Designing a nanobody against biotin carboxyl carrier protein

The target, the biotin carboxyl carrier protein of a bacterial acetyl-CoA carboxylase: MAKKKVKAKMSGVFYRRPAPEEPAYCEVGDVVKKKQVLALLETMKVFQKVKSTADGKIVEILAENEQPLKDGDVMFIIETE

The starting binder, a 125-residue nanobody: QVQLVETGGGLVQTGGSLRLSCKASGRRFSFYTMGWFRQAPGKERDFVAKIEAFEGSTTYADSVKGRFTISRDNASNMVYLLMNNLKPEDTAVYYCAAVPLGYEFDENTNNYPYWGQGTQVTVSS

Predicted structure:
Amino acid sequence: MAKKKVKAKMSGVFYRRPAPEEPAYCEVGDVVKKKQVLALLETMKVFQKVKSTADGKIVEILAENEQPLKDGDVMFIIETE
Amino acid sequence: QVQLVETGGGLVQTGGSLRLSCKASGRRFSFYTMGWFRQAPGKERDFVAKIEAFEGSTTYADSVKGRFTISRDNASNMVYLLMNNLKPEDTAVYYCAAVPLGYEFDENTNNYPYWGQGTQVTVSS
Repeated sequence: MAKKKVKAKMSGVFYRRPAPEEPAYCEVGDVVKKKQVLALLETMKVFQKVKSTADGKIVEILAENEQPLKDGDVMFIIETE
Repeated sequence: QVQLVETGGGLVQTGGSLRLSCKASGRRFSFYTMGWFRQAPGKERDFVAKIEAFEGSTTYADSVKGRFTISRDNASNMVYLLMNNLKPEDTAVYYCAAVPLGYEFDENTNNYPYWGQGTQVTVSS
């Protein structure tokens, strides 16, 4: 089984959910499809959808809700195949 | 948790205009796609318009294009529907709805978890 990393493409604030009262977009163990929204990244007051790059299962979530991230930080690890 | 309250409905003559307002309670209003739906007597609830989260794109049902305008004010947690050139077939209860960013819009009601109680719009001949 291969693992794919989903990395932040720029510095920003990581959001697991759209609002405090909403469920997170995904959890460890979830099966996700390519282009499925996994999180948001807020950069300079613009929100980018963080989308899965592959079909697979989320095996790690490496950022906390509202955590500042830097360009290149790994947000998710997805197990493919 | 998100609560939606519509106002601005009423009786208006054919060709007239009306502006509906929807006040949303809850945090991160800008993170929600907002929609307007309507239900005429004896009919299913129909899509009217949506405006995507933030200052996103707008989408309109064909029957209202060019006549209705949806807009939002994220600072005041408001979404509006400006209805111009109203016709008798626009008579309905109008509902505001909300869905968090990252969810696909479904013109059926399946993807909208939050709804207002509706406001009546009546267009007389």

The site on the target comprised a loop stretch from Pro18 to Glu22, the loop residues Tyr25 and Val37, and the strand residues Leu40, Val46, Phe47 and Lys49. Numbering is sequential along each chain and follows no antibody scheme. All structures were computed, and the effect of each replacement was inferred from those predictions rather than measured. Each variant was made from, and compared with, the best binder so far, called the working design. At first this was the starting nanobody, which could not be placed reliably on the target.

1. The first variant had asparagine in place of the binder's Gly102, in CDR3, where no contacts could yet be assigned. The replacement was computed to be unfavorable and was dropped. The binding geometry stayed uncertain, so no contact could explain the result.

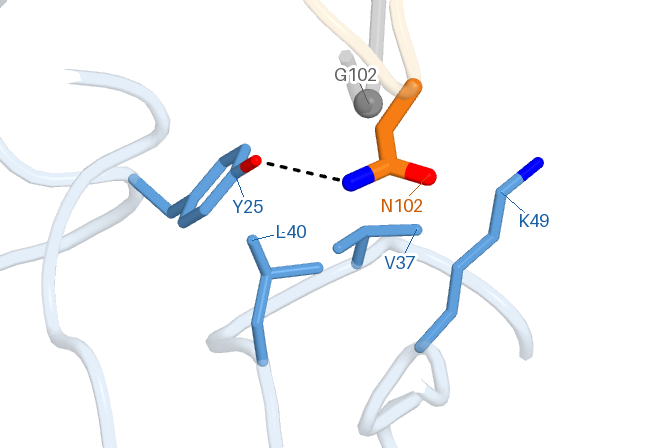
Asparagine (orange) in place of Gly102 (gray), with target residues Tyr25, Val37, Leu40 and Lys49 in blue. These views use one predicted model apiece and draw its polar contacts as dashes; the text counts only contacts that most of the models share.

2. Glutamate went in place of Tyr32, a CDR1 residue whose partners were likewise unknown. This gave a poorer predicted binder, still without a settled position. An added negative charge may have been unwelcome at a site bearing Glu21 and Glu22, but that was conjecture.

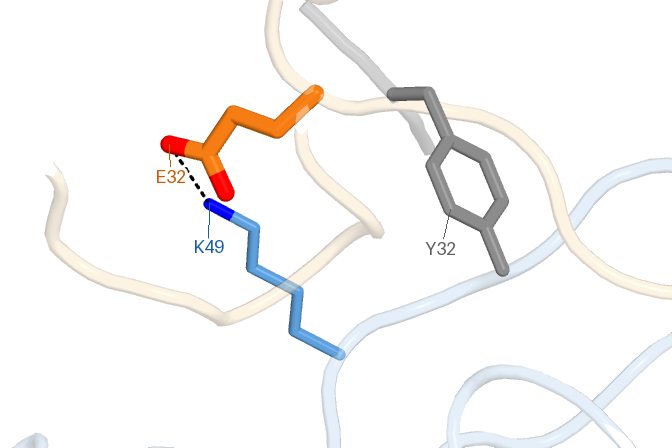
Glutamate in place of Tyr32, with target Lys49 and the old binder overlaid on the new pose.

3. Phenylalanine in place of the same Tyr32 kept the ring and removed only the hydroxyl. The calculation disfavored it, and tyrosine stayed. The complex remained ill defined, though the result hinted that the hydroxyl was useful.

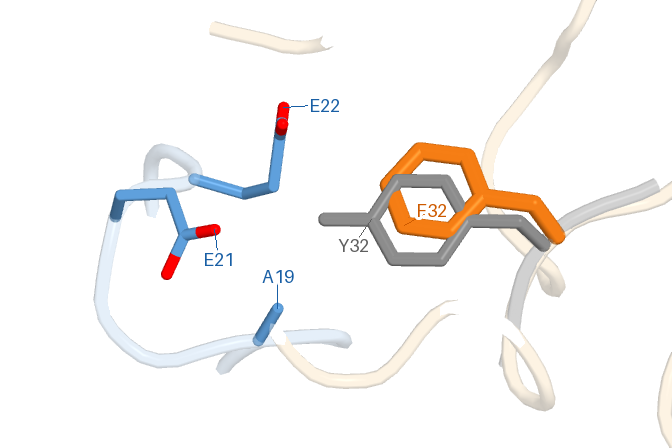
Phenylalanine in place of Tyr32, with target Ala19, Glu21 and Glu22.

4. Serine in place of Gly102 added a small polar side chain at a position still lacking known partners. The modelled interaction got weaker, and no dependable arrangement emerged. Since asparagine had also cost something, the loop may have needed glycine's small size or backbone freedom.

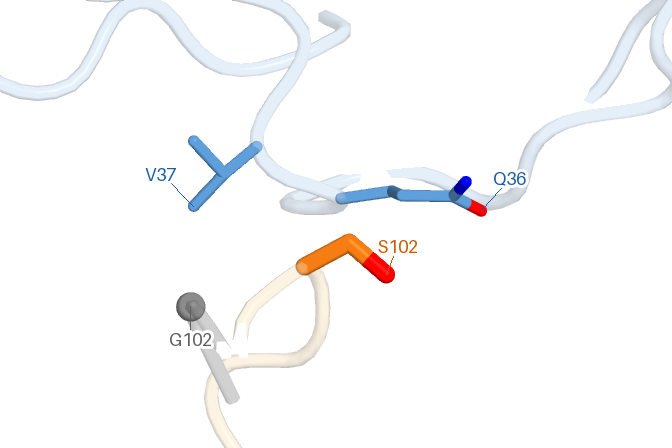
Serine in place of Gly102, with target Gln36 and Val37 and the old binder overlaid on the new pose.

5. Histidine went in place of Phe31 in CDR1, another residue without assignable contacts. The variant was a better predicted binder and became the working design. The nanobody now took up a well-defined position, with His31 hydrogen-bonded to the backbone of target Pro18 and resting against Phe47. An imidazole offers both a flat face and a hydrogen-bonding edge, and that edge, which phenylalanine lacks, probably helped fix the loop.

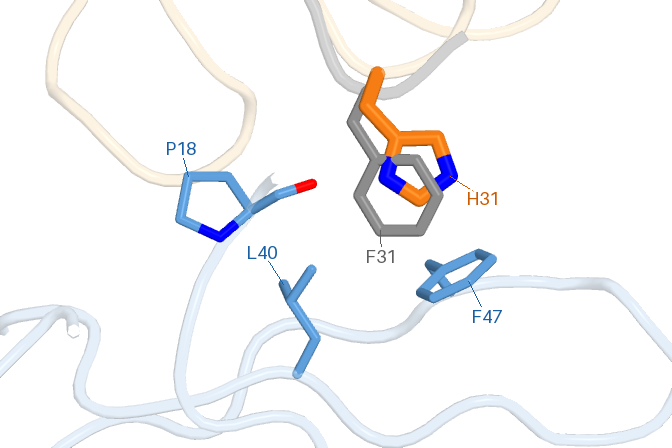
Histidine in place of Phe31, with target Pro18, Leu40 and Phe47.

6. Asparagine was tried in place of Tyr114, a CDR3 residue that lay against target Glu22 and hydrogen-bonded to it. The predicted interaction was essentially unchanged, and tyrosine was retained. Asn114 made no consistent contact with the target, so the tyrosine's contribution appeared dispensable, perhaps because the binder's Tyr32 also held Glu22.

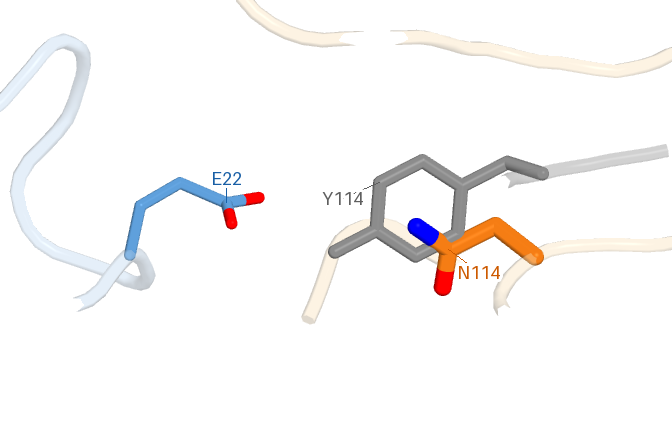
Asparagine in place of Tyr114, with target Glu22.

7. This variant had lysine in place of Pro100 and tryptophan in place of Phe105, both in CDR3. The proline had sat against target Pro18 and Glu22, while the phenylalanine had no regular partner. The pair was strongly disfavored by the calculation, and the defined binding mode was lost. A flexible lysine could have loosened a loop that proline had stiffened, or tryptophan could have disturbed its fold; the two effects could not be separated.

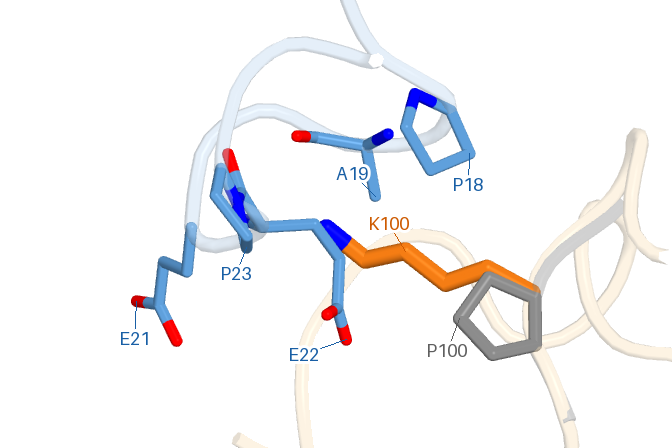
Lysine in place of Pro100, overlaid on the earlier pose, with target Pro18, Ala19, Glu21, Glu22 and Pro23.

8. Tryptophan went in place of Gly102, which in the working design just grazed target Tyr25 and Val37. The modelled interaction got much weaker, and the nanobody could no longer be positioned with any certainty. All three side chains tried here had been unfavorable, suggesting limited room or a backbone conformation best suited to glycine.

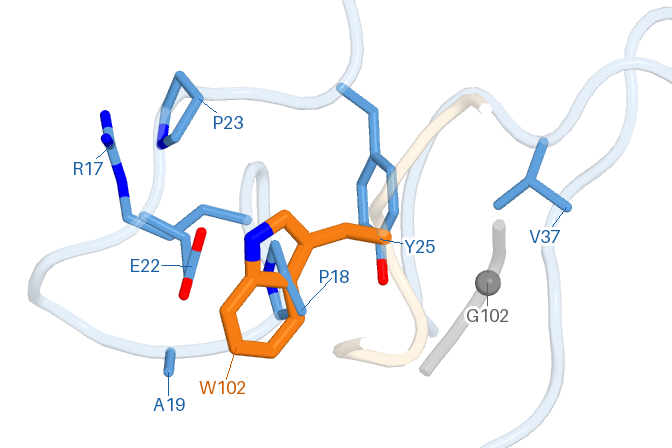
Tryptophan in place of Gly102, overlaid on the earlier pose, with target residues including Pro18, Tyr25 and Val37.

9. Two CDR1 replacements came together, aspartate in place of Arg27 and valine in place of Tyr32. Arg27 had leaned on target Pro20, and Tyr32 had lain against Ala19 and Glu22, hydrogen-bonding to the latter. The result was a far poorer predicted binder with no reliable orientation. Aspartate brought negative charge toward an acidic loop and valine removed both ring and hydroxyl, so either could have been responsible.

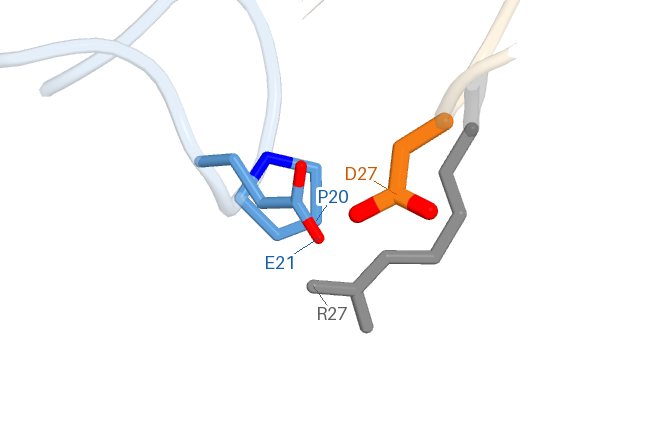
Aspartate in place of Arg27, overlaid on the earlier pose, with target Pro20 and Glu21.

10. Tyrosine was put in place of Leu101 in CDR3. The leucine's backbone had hydrogen-bonded to target Tyr25, while its side chain met Leu40 and Lys49. This was computed to be unfavorable, and the placement became uncertain. Either the larger ring or its polar tip may have fitted badly against this largely nonpolar patch.

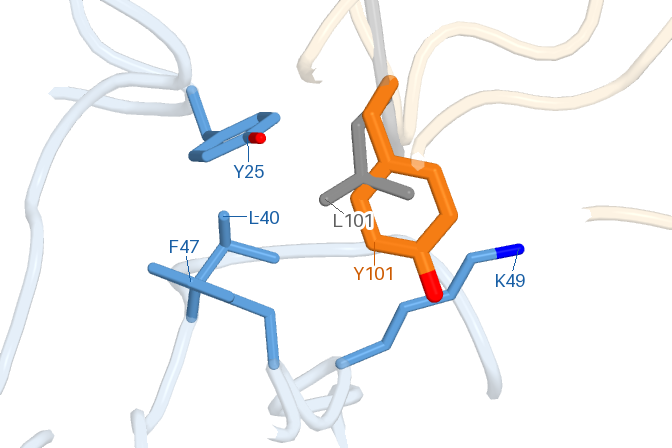
Tyrosine in place of Leu101, with target Tyr25, Leu40, Phe47 and Lys49.

11. Phenylalanine in place of Leu101 presented a ring without a hydroxyl to the same target residues. The calculation found little difference, and leucine stayed. Phe101 preserved the backbone bond to Tyr25 and the contact with Lys49, though not that with Leu40. A ring was thus tolerated, pointing to the hydroxyl as tyrosine's likely problem.

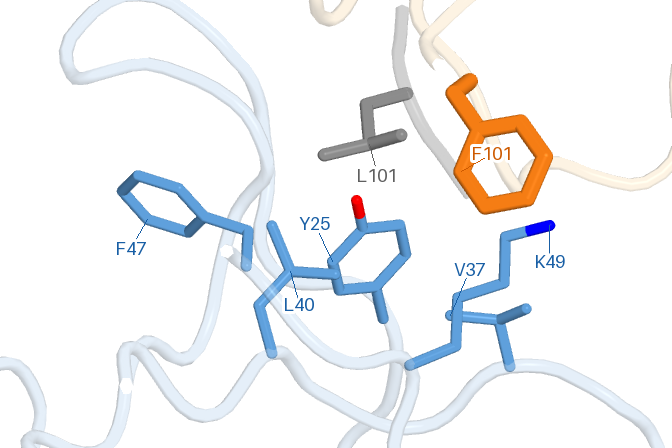
Phenylalanine in place of Leu101, with target Tyr25, Val37, Leu40, Phe47 and Lys49.

12. Leucine went in place of Tyr32, the residue that touched target Ala19 and hydrogen-bonded to Glu22. On its own this replacement was computed to be strongly unfavorable, leaving the complex poorly defined. Together with the earlier glutamate and phenylalanine variants, it suggested that the position needed a ring carrying a hydrogen-bond donor out to the carboxylate.

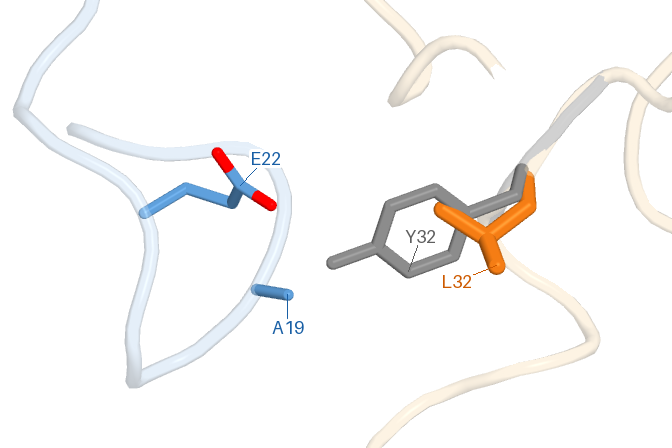
Leucine in place of Tyr32, overlaid on the earlier pose, with target Ala19 and Glu22.

13. Arginine was tried in place of His31, which bridged the target's Pro18 backbone and Phe47 ring. The modelled interaction got weaker, and the nanobody's position was again in doubt. Arginine can donate hydrogen bonds too, but it was probably too long and flexible to reproduce histidine's compact fit.

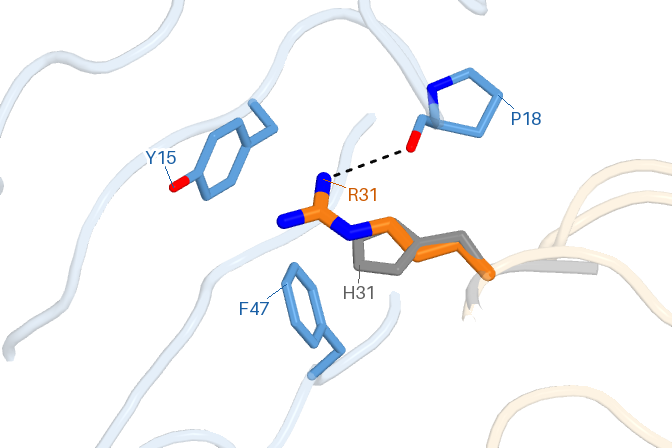
Arginine in place of His31, with target Tyr15, Pro18 and Phe47.

14. Phenylalanine went in place of Tyr103, a CDR3 residue resting on target Tyr25. The variant was predicted to bind about as well and was not adopted. Phe103 kept that contact and also reached Pro18. Unlike at position 32, the hydroxyl seemed to add little.

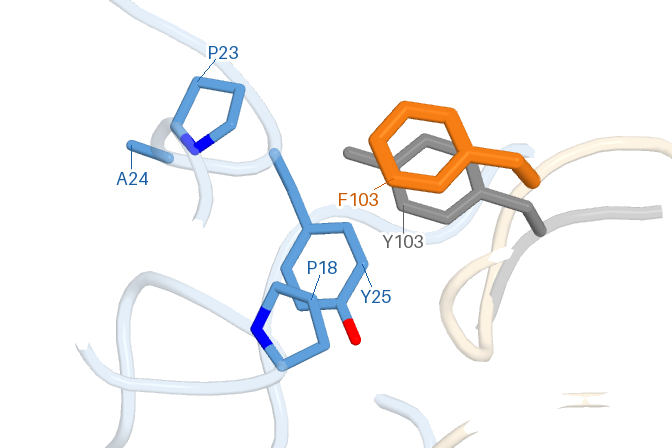
Phenylalanine in place of Tyr103, with target Pro18, Pro23, Ala24 and Tyr25.

15. In CDR2, glutamine was put in place of Phe54, whose ring had lain against target Phe47. The calculation strongly favored this variant, which became the working design. Gln54 formed a hydrogen bond to the backbone of Phe47. An exposed strand backbone offers polar groups that a phenyl ring cannot satisfy, and pairing one with an amide was apparently worth more than the aromatic contact.

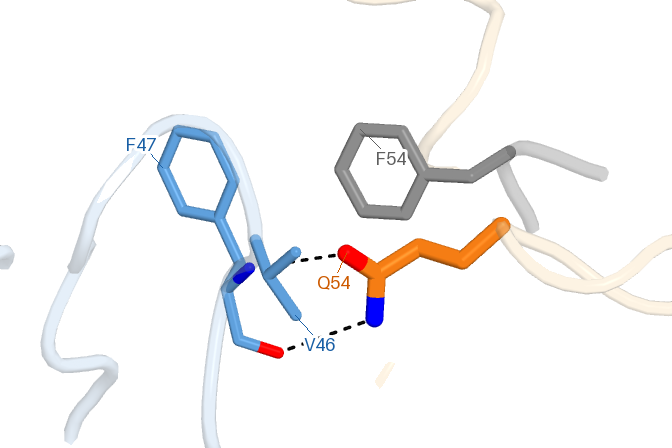
Glutamine in place of Phe54, with target Val46 and Phe47.

16. This variant had histidine in place of Arg27 and aspartate in place of Ser30, both in CDR1. Arg27 had touched target Pro20 and bonded through its backbone to Glu21; Ser30 had no lasting contact. The modelled interaction got stronger, and both replacements were carried forward. His27 kept the arginine's contacts, settled against Glu21 and added a side-chain hydrogen bond to it, while Asp30 stayed clear of the target. The new bond was a plausible cause, but neither replacement was tested alone, and Asp30 could have influenced the loop's shape.

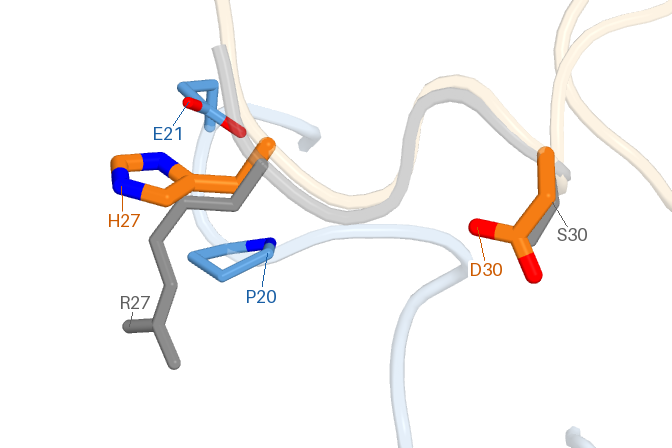
Histidine in place of Arg27 and aspartate in place of Ser30, with target Pro20 and Glu21.

17. Isoleucine in place of His31 was combined with phenylalanine in place of Leu101. His31 had engaged the target's Pro18 backbone and Phe47, and Leu101 had engaged Tyr25 and Leu40. The combination was a poorer predicted binder and was set aside. Ile31 touched Pro18 and Phe47 but lost the hydrogen bond. Phe101 kept the Tyr25 bond and spread over Leu40, Phe47 and Lys49, and the binder's Tyr103 now reached Pro18. Because Phe101 had been neutral in an earlier background, the missing bond at position 31 was the likelier cause, and the extra nonpolar contact evidently did not compensate.

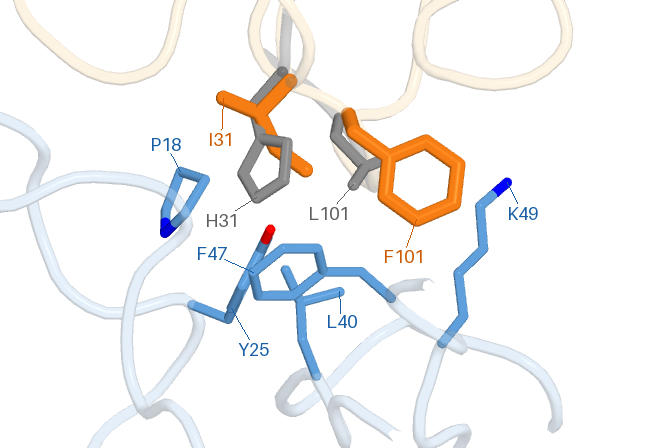
Isoleucine in place of His31 and phenylalanine in place of Leu101, with target Pro18, Tyr25, Leu40, Phe47 and Lys49.

18. Valine went in place of Leu101 and tryptophan in place of Tyr103. The leucine had contacted target Leu40 and bonded to Tyr25, on which Tyr103 also rested. The calculation disfavored the pair, and the working design stood. Val101 kept the leucine's contacts and added Phe47, but Trp103 lay against Pro23 instead of Tyr25. Elsewhere, the binder's Arg28 left Phe47 for a hydrogen bond to target Tyr15 and a salt bridge with Glu42, Asp30 came close to that same negative charge, and Gln54 lost its bond to the Phe47 backbone. This wider rearrangement probably accounted for the loss, though it could not be assigned to either replacement.

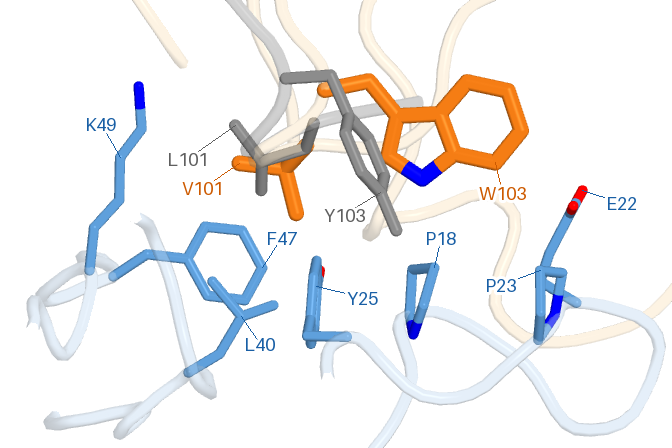
Valine in place of Leu101 and tryptophan in place of Tyr103, with target residues including Pro23, Tyr25, Leu40 and Phe47.

The best design overall was variant 16, carrying His27, Asp30, His31 and Gln54. It was a far better predicted binder than the starting nanobody, with a confidently modelled interface.

Its sequence: QVQLVETGGGLVQTGGSLRLSCKASGHRFDHYTMGWFRQAPGKERDFVAKIEAQEGSTTYADSVKGRFTISRDNASNMVYLLMNNLKPEDTAVYYCAAVPLGYEFDENTNNYPYWGQGTQVTVSS

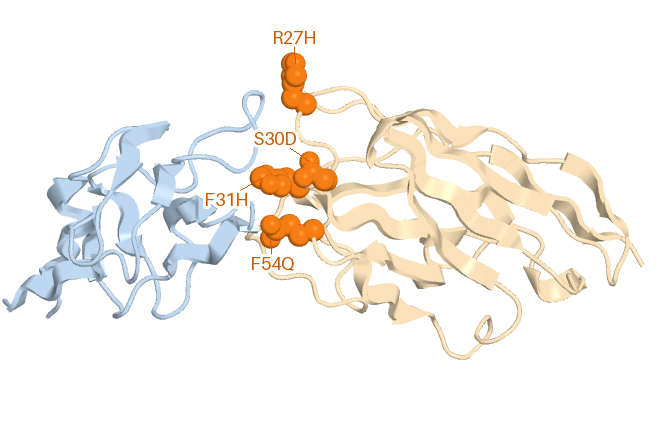
The whole final complex, with the target pale blue, the binder pale orange and the side chains that differ from the start as orange spheres.

Against this target, the predictions favored well-placed hydrogen bonds supported by modest nonpolar contact. The clearest gains came from polar side chains able to reach the target's backbone: histidine at binder position 31 for Pro18, and glutamine at 54 for Phe47. In the final model both also lay against Phe47, as did Arg28. The target's acidic loop was best met by tyrosine at 32, bonding to Glu22, and probably by histidine at 27, bonding to Glu21, although that gain was shared with Asp30.

In CDR3, the favored arrangement kept proline at 100 against Pro18 and Glu22, though it was never replaced alone. Position 101, whose backbone bonded to Tyr25, suited a nonpolar leucine or phenylalanine, and 102 suited glycine. Either tyrosine or phenylalanine served at 103 against Tyr25, while Tyr114 appeared optional. The predictions argued against adding a side chain at 102, giving up Tyr32, putting a hydroxyl-bearing ring at 101, or trading the backbone-directed hydrogen bonds at 31 and 54 for more hydrophobic surface.